Shaping a nanobody against a DUF493 domain

The starting design was a nanobody of 116 residues, modelled against a DUF493 domain-containing protein from an unclassified Candidatus Omnitrophota bacterium. All the structures and binding effects described here were computed, and none was measured. Residues are numbered sequentially along each chain, not by an antibody scheme.

Target: MSERLPSVPKLQFPIICHYRIIAVNRNEISVDIESVLKKFEVKTKLQDGNKSNKSNYLSFGVDINVKSKEEMCKVNSDLLNVEGVKMVL

Starting nanobody: EVQLVESGGGLVQAGGSLRLFCAASGFTLSTAYTAWLRQAPGKRREWVALIFDDGDTLYADSVKDRFTISRDNAKNTVSLQMNSLKPEDTAIYFCARESYGPLALWGQGTQVTVSS

The nanobody sat against the target's strands and the loop running from K51 to N56. In CDR2, its L50, F52 and L58 gathered around target I22, while D54, D56, T57 and Y59 hydrogen-bonded to the loop and its flanks, joined by framework D61. Y33 in CDR1 and S99 in CDR3 touched target M87, and framework R44 and W47 lay against target H18 and R20.

The first variant, L58V in CDR2, lowered predicted affinity. Leucine had reached target I22, N50, K51 and S52, whereas with valine the complex could not be placed reliably. The shorter side chain may have been unable to span strand and loop.

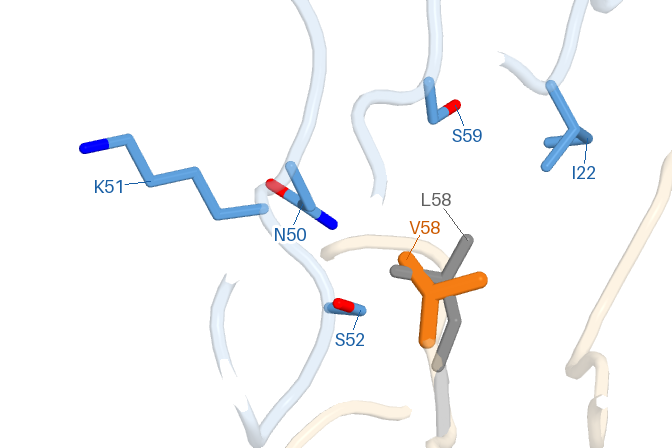
L58V beside target I22, N50, K51, S52 and S59, with the old side chain gray, the new one orange and target residues blue. In every panel, a dashed line is a polar contact in that particular model; the discussion ignores those that don't recur across predictions.

L103Y in CDR3 was predicted to be neutral. Neither residue made lasting contact with the target, so the aromatic ring apparently had nothing to gain.

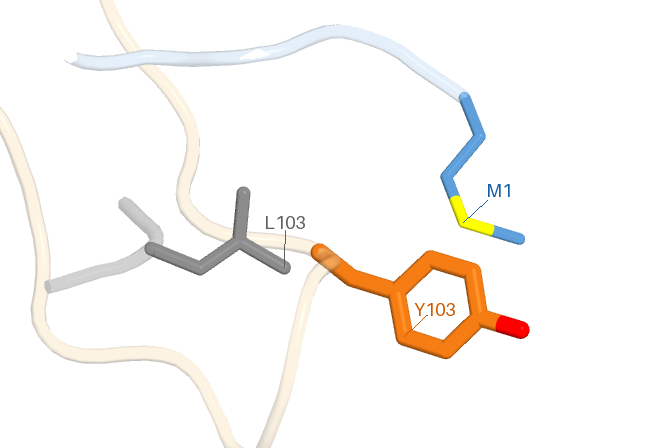
L103Y with target M1, the old binder laid onto the new pose.

F52I in CDR2 left predicted affinity about the same. Phenylalanine had rested on target I22 and Y57. Isoleucine kept only Y57, and binder L58 lost touch with target N50, but a smaller nonpolar group seemed to suffice.

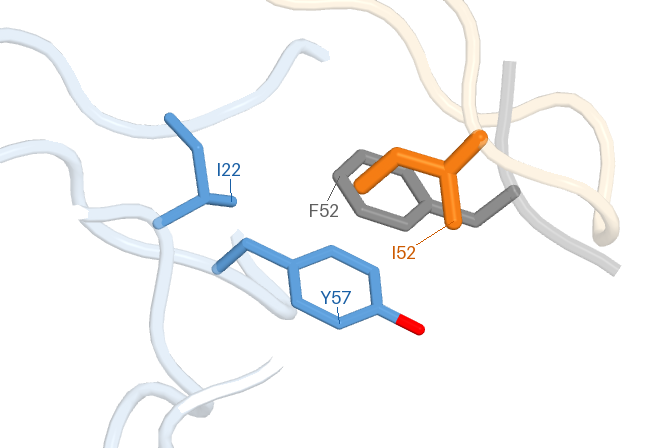
F52I with target I22 and Y57.

With F52W, predicted affinity fell. The packing on target I22 and Y57 gave way to an uncertain pose, perhaps because tryptophan's double ring was too bulky.

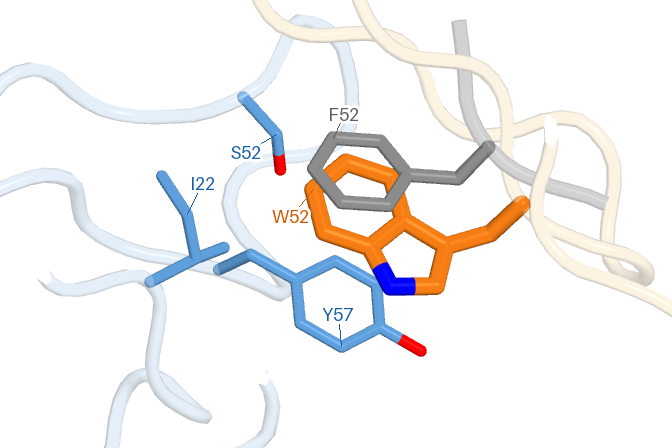
F52W with target I22, S52 and Y57.

D56E in CDR2 was predicted to be deleterious. Aspartate had hydrogen-bonded to target S52 and to the backbone of N53, K54 and N56, while lying against K54 and Y57. Glutamate yielded no dependable pose. It keeps the charge but adds a carbon, which suggests that length mattered here.

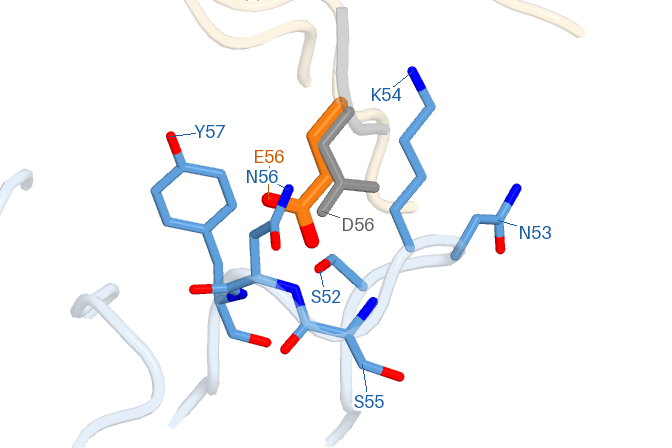
D56E with target residues S52 through Y57, the variant laid onto the earlier design's pose.

Predicted affinity was also lower with F52R, and the model settled on no clear arrangement. A flexible, charged arginine was probably a poor substitute for the ring that had covered target I22 and Y57.

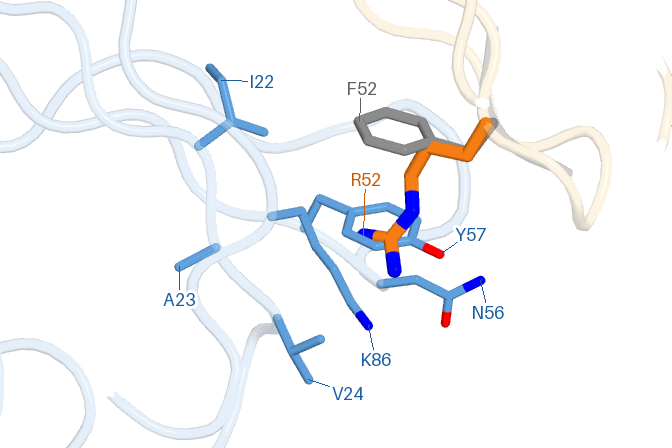
F52R near target I22, Y57 and K86, the variant laid onto the earlier design's pose.

S99N in CDR3 made little difference to predicted affinity. Asparagine gave up serine's contact with target M87, while neighbouring binder E98 gained one, possibly making up the loss.

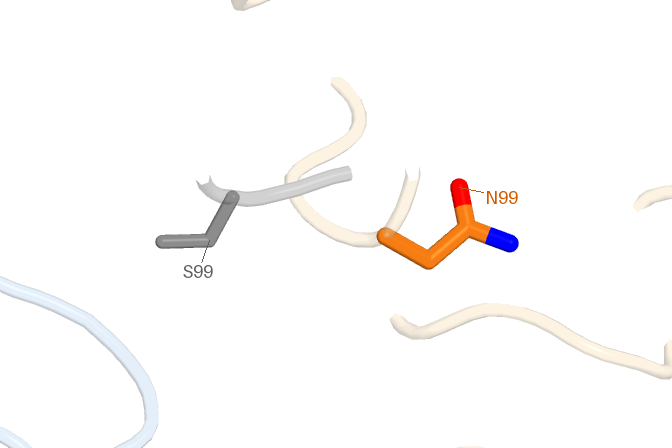
S99N, the old binder laid onto the new pose, with no target residue close enough to draw.

T57N in CDR2 was predicted to be neutral. Both residues hydrogen-bonded to target N53, including a backbone-to-backbone bond that needs no particular side chain. Asparagine added some packing on N53, to no evident benefit.

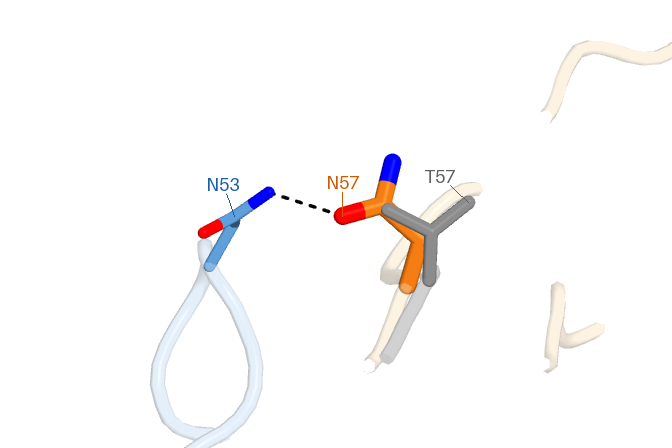
T57N with target N53.

Under F52H, the modelled interface deteriorated and the pose became unreliable. Histidine retains a ring but is much more polar than phenylalanine, which may have suited the surface of target I22 and Y57 poorly.

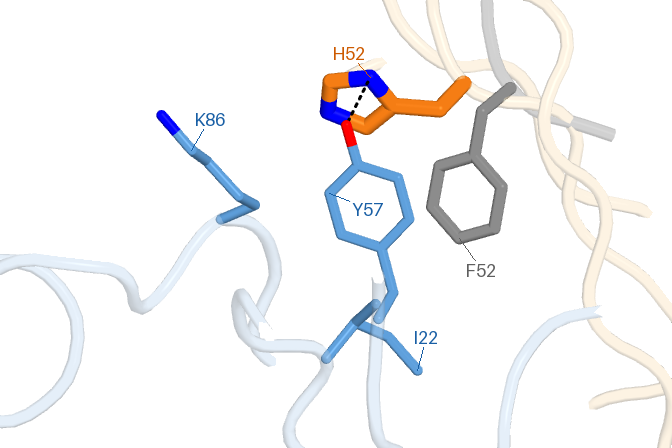
F52H with target I22, Y57 and K86.

D56N lowered predicted affinity, again without a trustworthy pose. Asparagine is about the size of aspartate, but it is uncharged and swaps an accepting oxygen for a donating amide group. The target loop probably favored two acceptors.

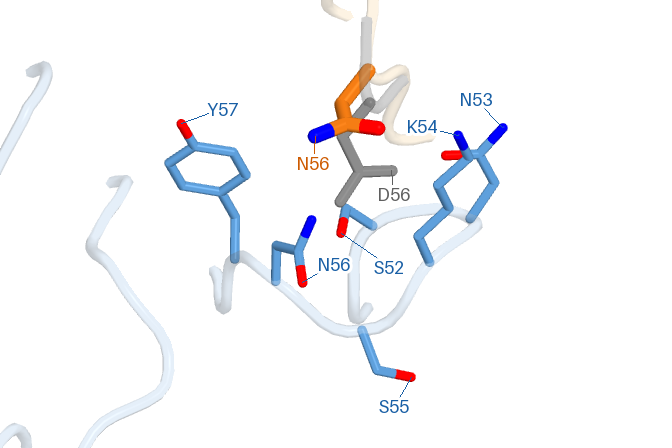
D56N with target residues S52 through Y57.

With Y33P in CDR1, predicted affinity rose sharply. Tyrosine had touched target M87, and proline touched both M87 and K86. Binder A35 also reached M87, while L50 lost it. The compact ring may have allowed a closer fit or stiffened CDR1, though these small contact changes do not fully explain the gain. This variant became the best design so far, and P33 was carried forward.

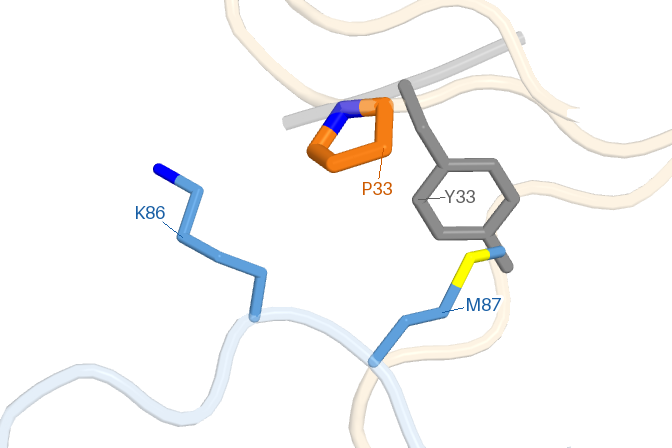
Y33P with target K86 and M87.

Next door, A32Y was predicted to be deleterious relative to that design. Neither alanine nor tyrosine consistently touched the target, and binder L50 regained target M87, so the contacts did not account for the decline.

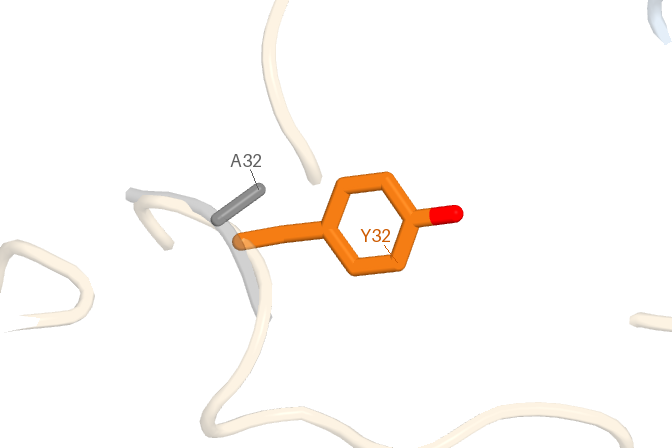
A32Y, with no target residue close enough to draw.

F52M left predicted affinity essentially unchanged. Methionine kept target I22 and Y57 and added K86. Around it, binder L50 gained target M87 and S99 gained L80, L58 traded N50 and K51 for Y57, and P33 lost K86. A flexible nonpolar chain thus seemed an adequate replacement, and P33 with F52 was retained.

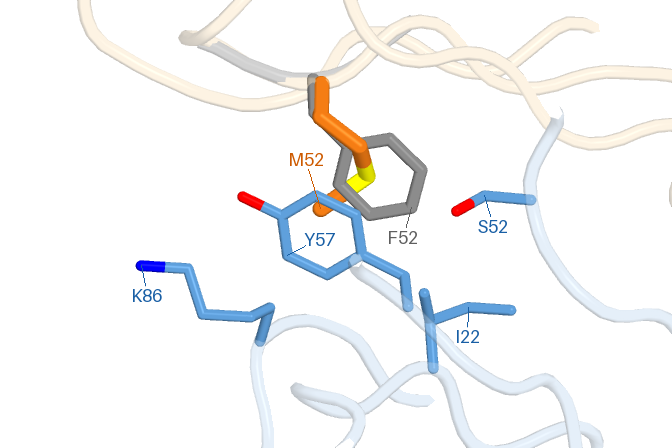
F52M with target I22, S52, Y57 and K86.

D56E, now tested alongside P33, again lowered predicted affinity. This time the contacts could be read: glutamate bonded to target S52, N56 and the backbone of K54, but lost the backbone bonds to N53 and N56. Gains elsewhere, including a backbone bond between binder G101 and target V88, did not compensate. The longer side chain apparently fitted the loop less exactly.

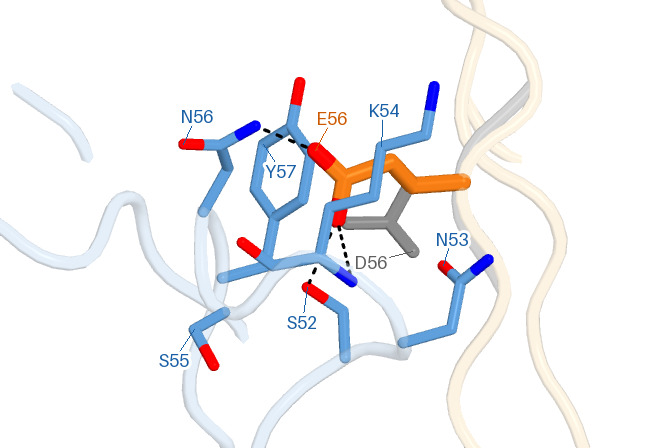
D56E with target residues S52 through Y57.

P102L in CDR3 was predicted to be beneficial. Proline had touched target M72, whereas leucine, in a shifted pose, lay against L80 in a helix and V88 in a strand. Binder G101 formed a backbone bond with V88, and L50 and L103 gained target M87, although P33 lost K86 and A35 lost M87. Leucine plausibly suited this hydrophobic patch, and removing proline may have freed CDR3 to settle along the strand. The variant carrying P33 and L102 became the best design so far.

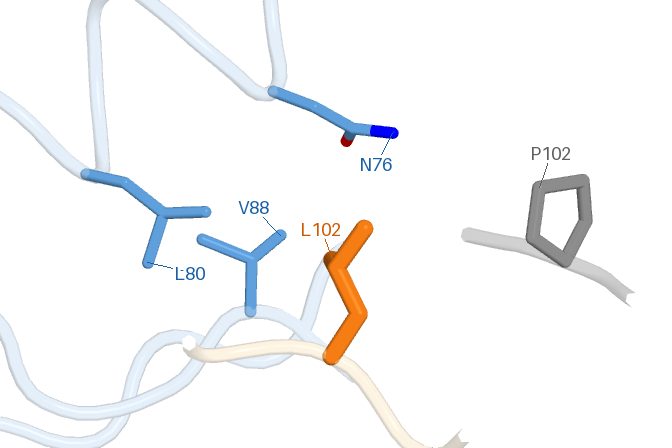
P102L with target N76, L80 and V88, the old binder laid onto the new pose.

On that design, F52Y made predicted affinity much lower. Tyrosine kept target I22 and Y57 and even added M87, so lost contacts were not the explanation. Its only extra feature is a hydroxyl, which may have been crowded or buried without a partner.

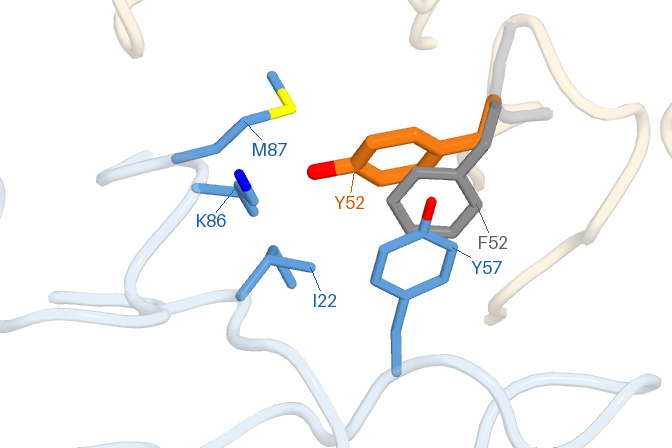
F52Y with target I22, Y57, K86 and M87.

When D56N was repeated on this background, predicted affinity fell steeply. Asparagine held the hydrogen bonds to target S52 and the K54 backbone, but lost those to the N53 backbone and to N56. That fitted the idea that the loop needs a carboxylate.

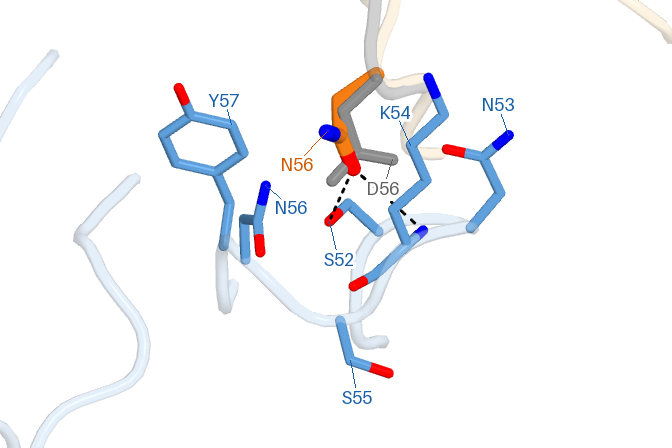
D56N with target residues S52 through Y57.

With D56L, the modelled interface deteriorated markedly. Leucine packed against target K54, N56 and Y57 but made none of aspartate's hydrogen bonds. Binder T57 gained a backbone bond to target N53, while D54 lost its packing on Y57. Nonpolar contact apparently could not replace the polar network.

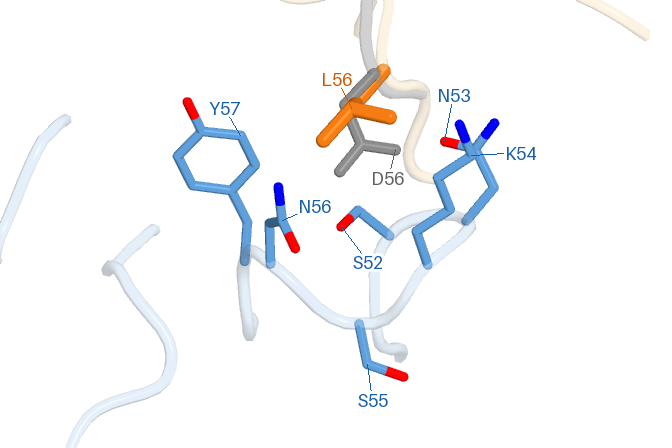
D56L with target residues S52 through Y57.

The best design overall therefore carried two mutations, Y33P and P102L. Its predicted affinity was far higher than that of the start, and its interface was modelled with confidence.

Final nanobody: EVQLVESGGGLVQAGGSLRLFCAASGFTLSTAPTAWLRQAPGKRREWVALIFDDGDTLYADSVKDRFTISRDNAKNTVSLQMNSLKPEDTAIYFCARESYGLLALWGQGTQVTVSS

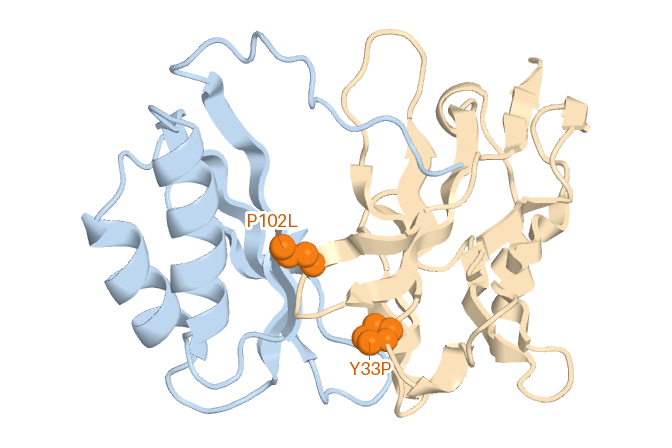
The final complex, with the target pale blue, the binder pale orange and the side chains that differ from the start as orange spheres.

So what does this target want from a binder? At its K51 to N56 loop, the predictions favored a short, negatively charged hydrogen-bond acceptor, the binder's D56. Lengthening it, neutralizing it or making it hydrophobic all lowered predicted affinity. Binder D54, T57, Y59 and D61 supplied the surrounding hydrogen bonds, and position 57 also tolerated asparagine.

Over target I22 and Y57, the predictions favored a wholly nonpolar side chain of moderate size at binder position 52. Phenylalanine, isoleucine and methionine were comparable, while tryptophan, arginine, histidine and tyrosine were disfavored. Beside it, position 58 did better with leucine than with the shorter valine.

Around target L80 and the strand from K86 to L89, the predictions favored proline over tyrosine at binder position 33 and leucine over proline at 102. In the final model, G101 bonded to the target's backbone there, with L50, E98, L103 and W47 adding packing. They argued against tyrosine at position 32, and against trusting an added contact in itself, since a side chain could touch more of the target and still be predicted to bind less well.